# Reading a Nanobody Interface on a Cro/Cl Family Regulator

## The site and the starting binder

The target is a Cro/Cl family transcriptional regulator from Gammaproteobacteria, and the binder is a nanobody. The site poses a mixed chemical problem: an exposed tryptophan and a few aliphatic side chains offer greasy contact, but basic and acidic residues crowd around them. A good binder has to cover the greasy part while giving each nearby charge a suitable partner. Structures and binding outcomes alike are computed by a model here; nothing has been measured.

Target sequence: MNDIQRAIHIIGTNRLAKACRVKHPSVNKWGKAGRLPRTEWTGETRYAEVIEQLSEGRVTVKELLRLPHRPPR

Starting binder sequence: QVQLQESGGGLVQAGGSLRLSCVASGRISEDSIMVWFRQAPGKERKFVAAILEDNTLYAESVKGRFTISRDNAKNTVHLQMNSLKPEDTAVYYCHSRDFKIFEKYWGKGTQVTVSS

A model of the two together, with the target as the first chain:
Amino acid sequence: MNDIQRAIHIIGTNRLAKACRVKHPSVNKWGKAGRLPRTEWTGETRYAEVIEQLSEGRVTVKELLRLPHRPPR
Amino acid sequence: QVQLQESGGGLVQAGGSLRLSCVASGRISEDSIMVWFRQAPGKERKFVAAILEDNTLYAESVKGRFTISRDNAKNTVHLQMNSLKPEDTAVYYCHSRDFKIFEKYWGKGTQVTVSS
Repeated sequence: MNDIQRAIHIIGTNRLAKACRVKHPSVNKWGKAGRLPRTEWTGETRYAEVIEQLSEGRVTVKELLRLPHRPPR
Repeated sequence: QVQLQESGGGLVQAGGSLRLSCVASGRISEDSIMVWFRQAPGKERKFVAAILEDNTLYAESVKGRFTISRDNAKNTVHLQMNSLKPEDTAVYYCHSRDFKIFEKYWGKGTQVTVSS
């Protein structure tokens, strides 16, 4: 279970989507991808902060923005 | 309050390299995302690269050519730019956002010009 899926499990898809002002497919897409959109890094969106707050610190911004390890090329 | 100052820009021929630096006046906390943006004349400001701790993210147009890194002891973030192309010509901006205290800062930019 990735950190996004863990957050969805703790918070619930409905509540998470409402708090981030997005629709359910966006939340499901994040869970499937295991990462938030690039806009979280640029500061255009701040979903990670909302998710940390809703989870009462059980899933952190640092965990949510951590990218999966890539094999060397 | 943090002030960001970019340096290392200049004129370089295609295929060349430049190393940009961004020095912060205050301590860059490990809770800060450091980002490089660039803006070509008449175009929107675009994401280049970001770093949070050991995690990095790159725009597709620069992957494999640019490397972002940071030196917390010197409050500095670097952008090593290799294999430069004329389309890399832009003003490069350093950006800092702290996700714990909800603060963000911008540098004033450094010009990079790549001649063909």

Residues are numbered sequentially along each chain, so the binder numbers are not a standard antibody scheme. On the target, Trp41, Val61 and Leu65 sit in helices and Leu67 in a loop. Around them lie the basic residues Arg38, Arg46, Lys62 and Arg66 and the acidic residues Glu40, Glu49 and Glu52.

The starting binder uses all three of its variable loops (CDRs). Ile33, Ala50, Leu52 and Leu57 lie against Trp41. Asp31 and Glu53 form salt bridges with Lys62, and Arg97 forms one with Glu49.

## The second and third loops, near Trp41 and Val61

The first candidate is N55Q/F99L. In the starting binder, Asn55 in CDR2 rests against target Arg66, while Phe99 in CDR3 contacts target Glu49, Val61 and Lys62. Next to the starting design, the N55Q/F99L variant is predicted to bind the target far better, so both mutations are carried forward. Gln55 now contacts Trp41 and Leu67, and its side chain hydrogen-bonds to the backbone of Leu67. Leu99 sits against Val61 and Leu65. Glu53 also gains a salt bridge with Arg66. Glutamine's extra length probably helps it reach Leu67, but the two mutations came together, so neither can claim the gain.

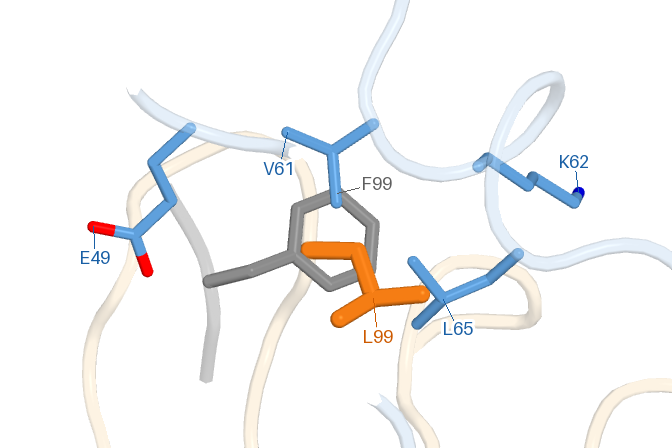
N55Q/F99L, showing F99L: the old side chain is gray, the new one orange, and target residues Glu49, Val61, Lys62 and Leu65 are blue. Here and below, any dashes link polar atoms that lie close in one sampled model; the text follows the consensus of the predictions, so the two can differ.

The next candidate, I51M/T56P, changes two CDR2 residues at the margin of the contact. Ile51 only grazes Trp41, and Thr56 lightly meets Trp41 and Leu67. I51M/T56P: a worse binder, by prediction. It is set aside. Met51 still grazes Trp41, while Pro56 keeps only a light contact with Leu67. Proline is unusually rigid and may disturb the loop, but the contacts change little and the pair cannot be separated.

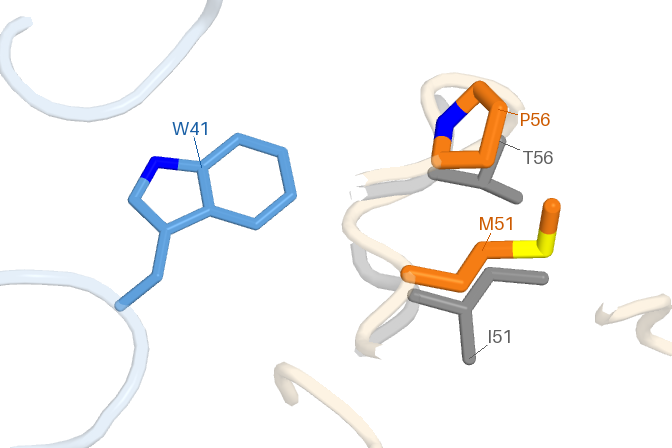
I51M/T56P beside target Trp41.

## The first and second loops, near Lys62

Candidate E30D shortens an acidic side chain in CDR1. Glu30 has only slight contact with target Lys62. The predicted binding call for E30D against the target is no change, and the best design so far stays as it was. Asp30 now makes a hydrogen bond to Lys62 through its backbone. The negative charge is the same in both versions, which may be why so little shifts.

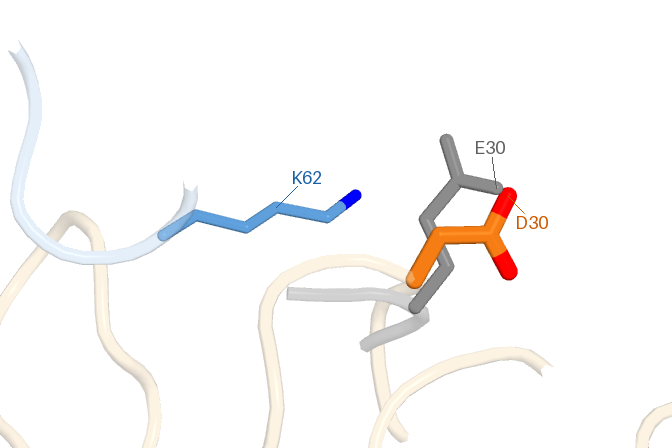
E30D beside target Lys62.

Candidate E53H moves to CDR2. Glu53 lies against Lys62 and forms salt bridges with both Lys62 and Arg66 on the target. Variant E53H on the binder; predicted affinity strongly decreased relative to the best design so far. The mutation is dropped. The model finds no placement it trusts for this variant, so there are no new contacts to read. A likely reason is the lost negative charge: histidine is mostly neutral or partly positive, a poor answer to two basic residues.

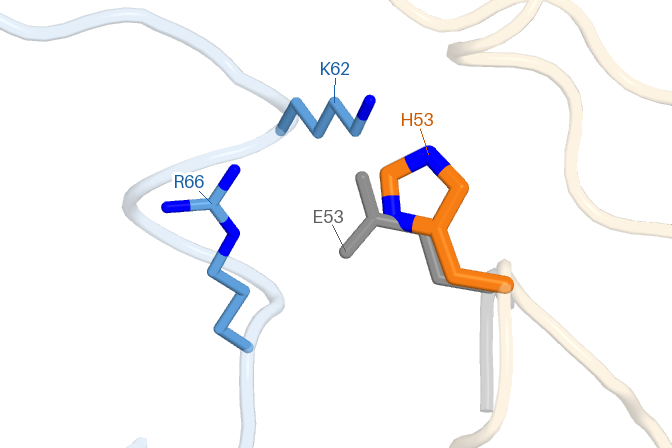
E53H laid onto the earlier design's pose, with target Lys62 and Arg66.

## The binder's greasy contacts

Candidate T56S/F102L pairs a small change in CDR2 with a larger one in CDR3. Thr56 has its light contacts with Trp41 and Leu67, and Phe102 lies against target Glu49 and Val61. The T56S/F102L variant is likely to bind the target about as well as the best design so far, which is kept. Ser56 repeats the light contacts of threonine. Leu102 stays against Glu49 but loses Val61, while Leu52 gains contact with Arg66 and Leu57 with Leu67. These gains may offset the loss, though the contacts cannot prove it.

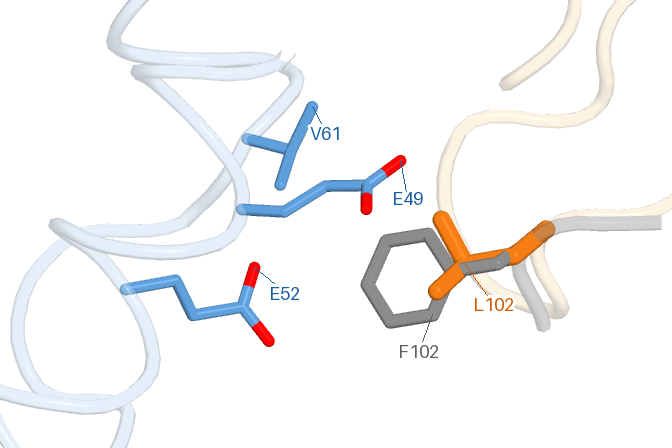
T56S/F102L, showing F102L near target Glu49, Glu52 and Val61.

Candidate I33T changes a CDR1 residue whose side chain rests on target Trp41. Next to the best design so far, the I33T variant is predicted to bind the target far worse, and it is not kept. The model no longer settles on a reliable pose. Threonine is smaller and more polar than isoleucine, so it probably gives Trp41 a weaker greasy partner.

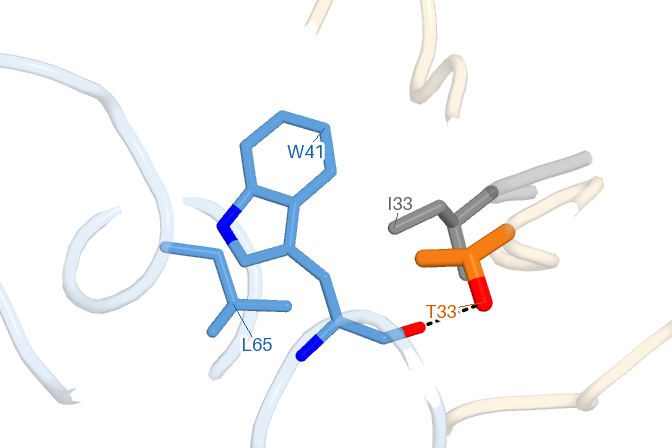
I33T near target Trp41 and Leu65.

Candidate L57N makes a similar swap of greasy for polar, this time in CDR2. Leu57 lies against target Arg38 and Trp41. L57N: no change in predicted binding. The best design so far keeps its leucine. Asn57 touches the same two residues, which suggests that this position does not depend on a purely greasy side chain.

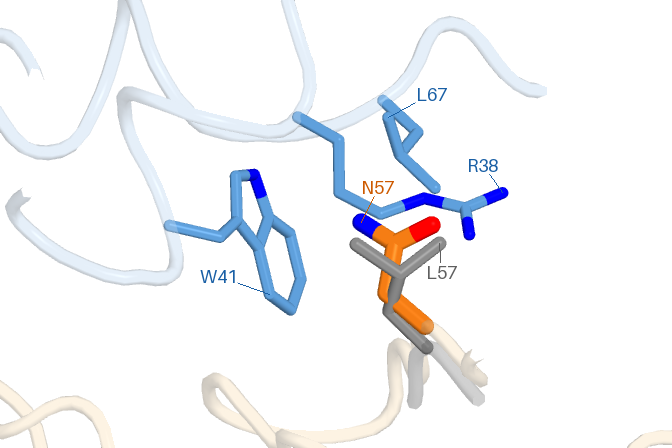
L57N near target Arg38, Trp41 and Leu67.

Candidate I51W returns to CDR2, where Ile51 merely grazes Trp41. The predicted binding call for I51W against the target is a loss, and a large one, so isoleucine stays. No dependable pose emerges. Tryptophan is much bulkier than isoleucine, and a likely explanation is that there is no room for it.

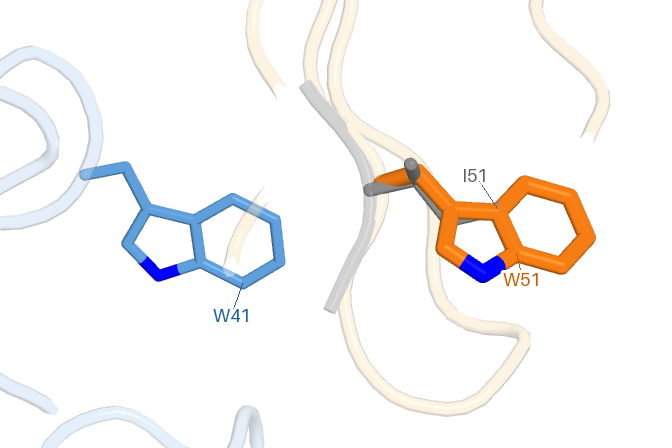
I51W near target Trp41.

## Charge and size in the first and second loops

Candidate D31R/T56K puts a positive charge at two positions. Asp31 in CDR1 forms a salt bridge with target Lys62, and Thr56 in CDR2 lightly touches Trp41 and Leu67. Variant D31R/T56K on the binder; predicted affinity strongly decreased relative to the best design so far. Neither mutation is carried forward, and the model gives no trustworthy pose. Arginine at position 31 would replace an attraction to Lys62 with a repulsion, a plausible cause, but the share owed to T56K is unknown.

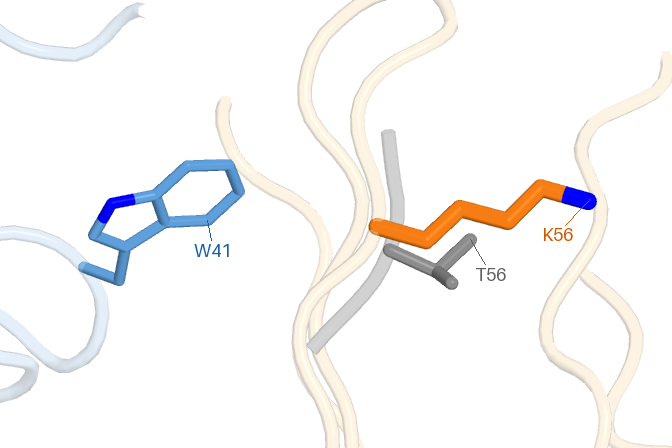
D31R/T56K, showing T56K near target Trp41.

Candidate I33Y revisits the CDR1 residue that lies on Trp41, this time with a large aromatic side chain. The I33Y variant is likely to bind the target far less avidly than the best design so far, which keeps Ile33. Again there is no reliable pose. Tyrosine is bulkier than isoleucine and carries a polar hydroxyl, and either feature could make it a poor fit here.

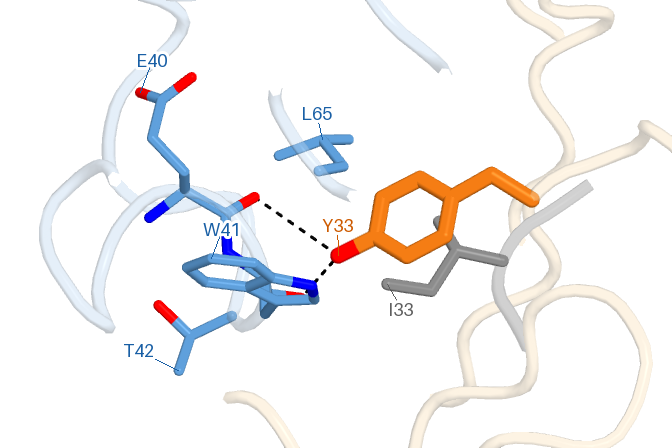
I33Y near target Glu40, Trp41, Thr42 and Leu65.

Candidate E53M tests the CDR2 glutamate again, with its salt bridges to Lys62 and Arg66. Next to the best design so far, the E53M variant is predicted to bind the target far worse, and glutamate remains. The pose is once more unreliable. Methionine is roughly as long as glutamate but uncharged, so this result, like that of E53H, fits a need for negative charge.

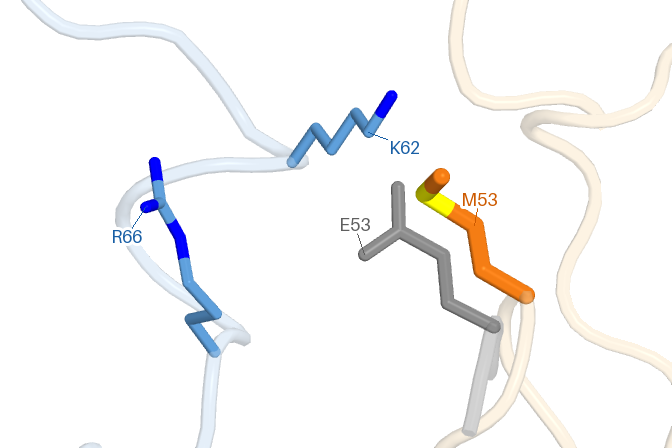
E53M near target Lys62 and Arg66.

## The second and third loops, near Leu67 and Arg46

Candidate Q55S/K104E changes two separate regions. Gln55 in CDR2 contacts Trp41 and Leu67 and hydrogen-bonds to the backbone of Leu67. Lys104 in CDR3 sits near target Arg46, positive beside positive. Q55S/K104E: a far worse binder, by prediction. Neither mutation is kept. Ser55 still touches Trp41 and Leu67 but loses the hydrogen bond, probably because serine is shorter. Glu104 forms a salt bridge with Arg46. The pair alone does not show how each mutation contributes.

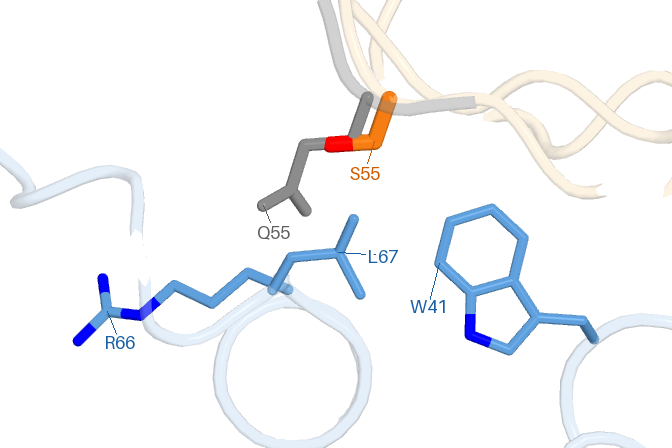
Q55S/K104E, showing Q55S near target Trp41, Arg66 and Leu67.

Candidate K104E makes the CDR3 change alone, replacing the lysine that sits near Arg46. The predicted binding call for K104E against the target is a gain, and the mutation is carried forward. Glu104 again forms a salt bridge with Arg46, so attraction probably replaces repulsion. The comparison also isolates Q55S: added to K104E, it turns a predicted gain into a large loss.

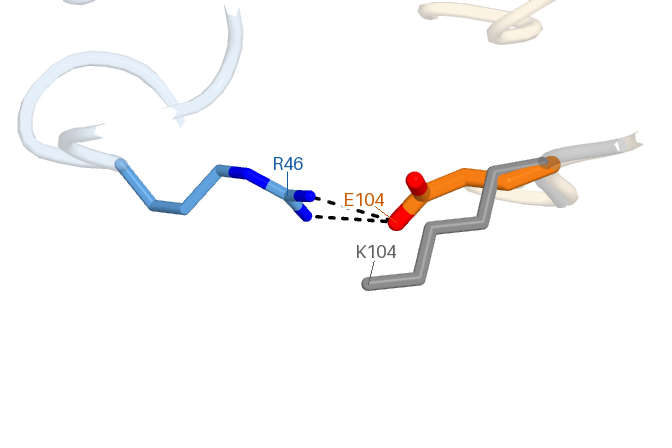
K104E beside target Arg46.

## The first and second loops, on Trp41

Candidate I33L swaps one aliphatic side chain for another at the CDR1 position resting on Trp41. Variant I33L on the binder; predicted affinity increased relative to the best design so far. Leucine is carried forward. Leu33 still lies on Trp41. Nearby, Arg97 gains contact with Arg46 and a salt bridge with Glu49 but loses its hydrogen bond to the backbone of Trp41, and Gln55 loses contact with Trp41. Leucine and isoleucine match in size and polarity, so a subtle difference in shape may matter, but the contacts do not settle it.

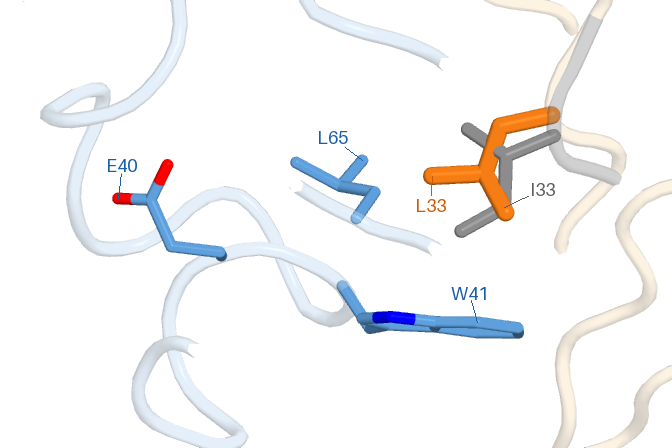
I33L near target Glu40, Trp41 and Leu65.

Candidate L33I/L52F reverses that change and adds an aromatic side chain in CDR2. Both Leu33 and Leu52 rest on Trp41. The L33I/L52F variant is likely to bind the target far less avidly than the best design so far, so both leucines stay. Ile33 and Phe52 still contact Trp41, and Phe52 also reaches Lys62, but Glu53 loses its contact and salt bridge with Lys62. The bulk of phenylalanine may displace Glu53. Isoleucine at 33 was only plainly worse than leucine before, so L52F probably adds to the harm, though it was never tried alone.

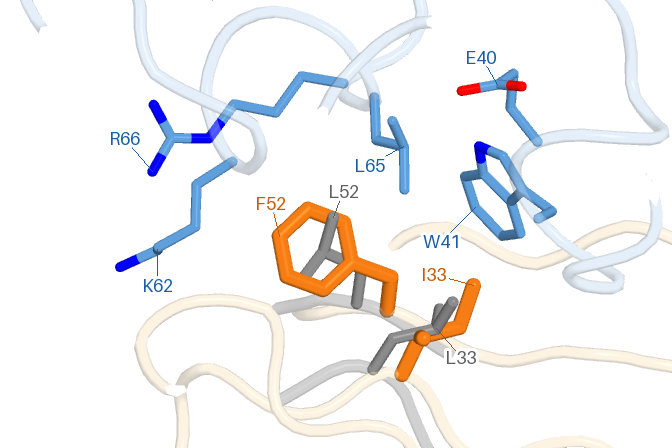
L33I/L52F near target Glu40, Trp41, Lys62, Leu65 and Arg66.

## The ends of the first and third loops

Candidate E30D returns, now on the improved design, where Glu30 still has only slight contact with Lys62. Next to the best design so far, the E30D variant is predicted to bind the target equally well, and it is not adopted. Asp30 again makes a backbone hydrogen bond to Lys62. As before, the charge is preserved.

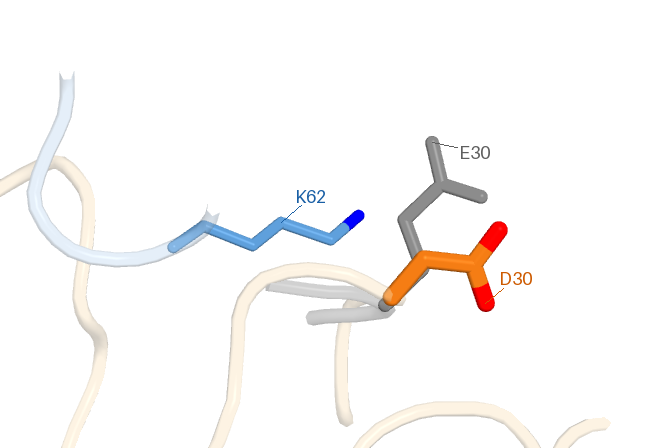
E30D on the improved design, beside target Lys62.

Candidate I101R places a positive charge in CDR3, where Ile101 has no steady contact with the target. I101R: no change in predicted binding. Isoleucine stays. Arg101 makes no steady contact either, which probably explains the indifference.

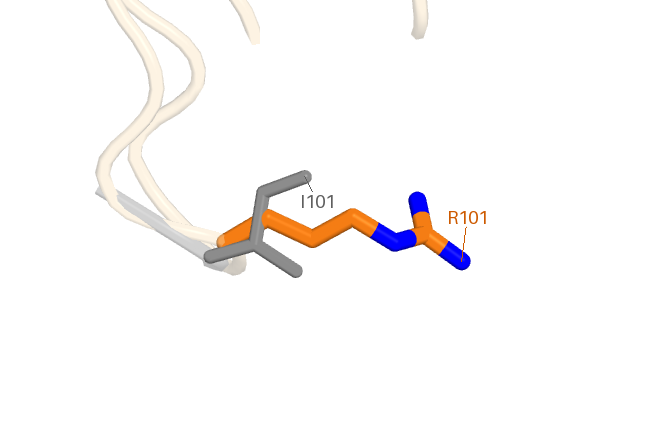
I101R, with no target residue close enough to be drawn.

The overall best design therefore carries N55Q, F99L, K104E and I33L, and it is predicted to bind far better than the starting binder.

Final binder sequence: QVQLQESGGGLVQAGGSLRLSCVASGRISEDSLMVWFRQAPGKERKFVAAILEDQTLYAESVKGRFTISRDNAKNTVHLQMNSLKPEDTAVYYCHSRDLKIFEEYWGKGTQVTVSS

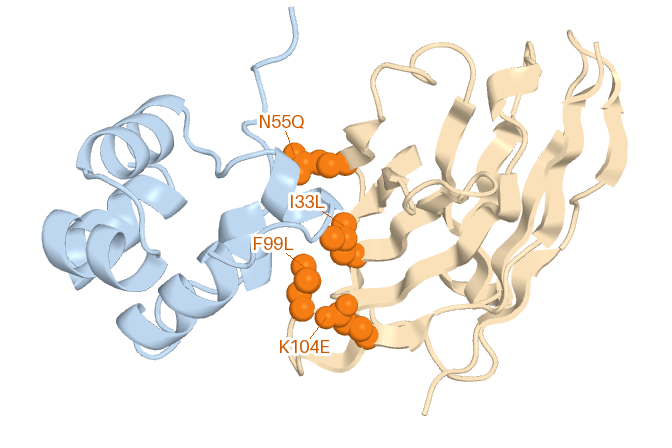
The whole final complex, with the target pale blue, the binder pale orange, and the side chains that differ from the start shown as orange spheres.

## What this target wants from a binder

The predictions favor a compact aliphatic center on target Trp41. Binder position 33 does best with leucine, next with isoleucine, and poorly with threonine or tyrosine. Leucine at 52 looks worth keeping, although phenylalanine was tried there only alongside another change. Position 51 should not be filled with tryptophan, while position 57 tolerates asparagine.

Around that center, charges should be matched. Glu53 faces Lys62 and Arg66, and neither uncharged methionine nor histidine replaces it in the predictions. Glu104 suits Arg46 better than lysine does. Asp31 pairs with Lys62, and arginine there is best avoided, though that evidence comes from a double mutation.

Gln55 appears valuable for its hydrogen bond to the backbone of Leu67, since shortening it to serine is predicted to be costly. Leu99 covers Val61, Lys62 and Leu65 in the final design, but its own share of the early gain remains unknown. Positions 30 and 101 offer little leverage in the changes tried. The working advice is to keep the center aliphatic and modest in size, answer each basic residue with an acid, and avoid adding bulk or positive charge beside Trp41 and Lys62.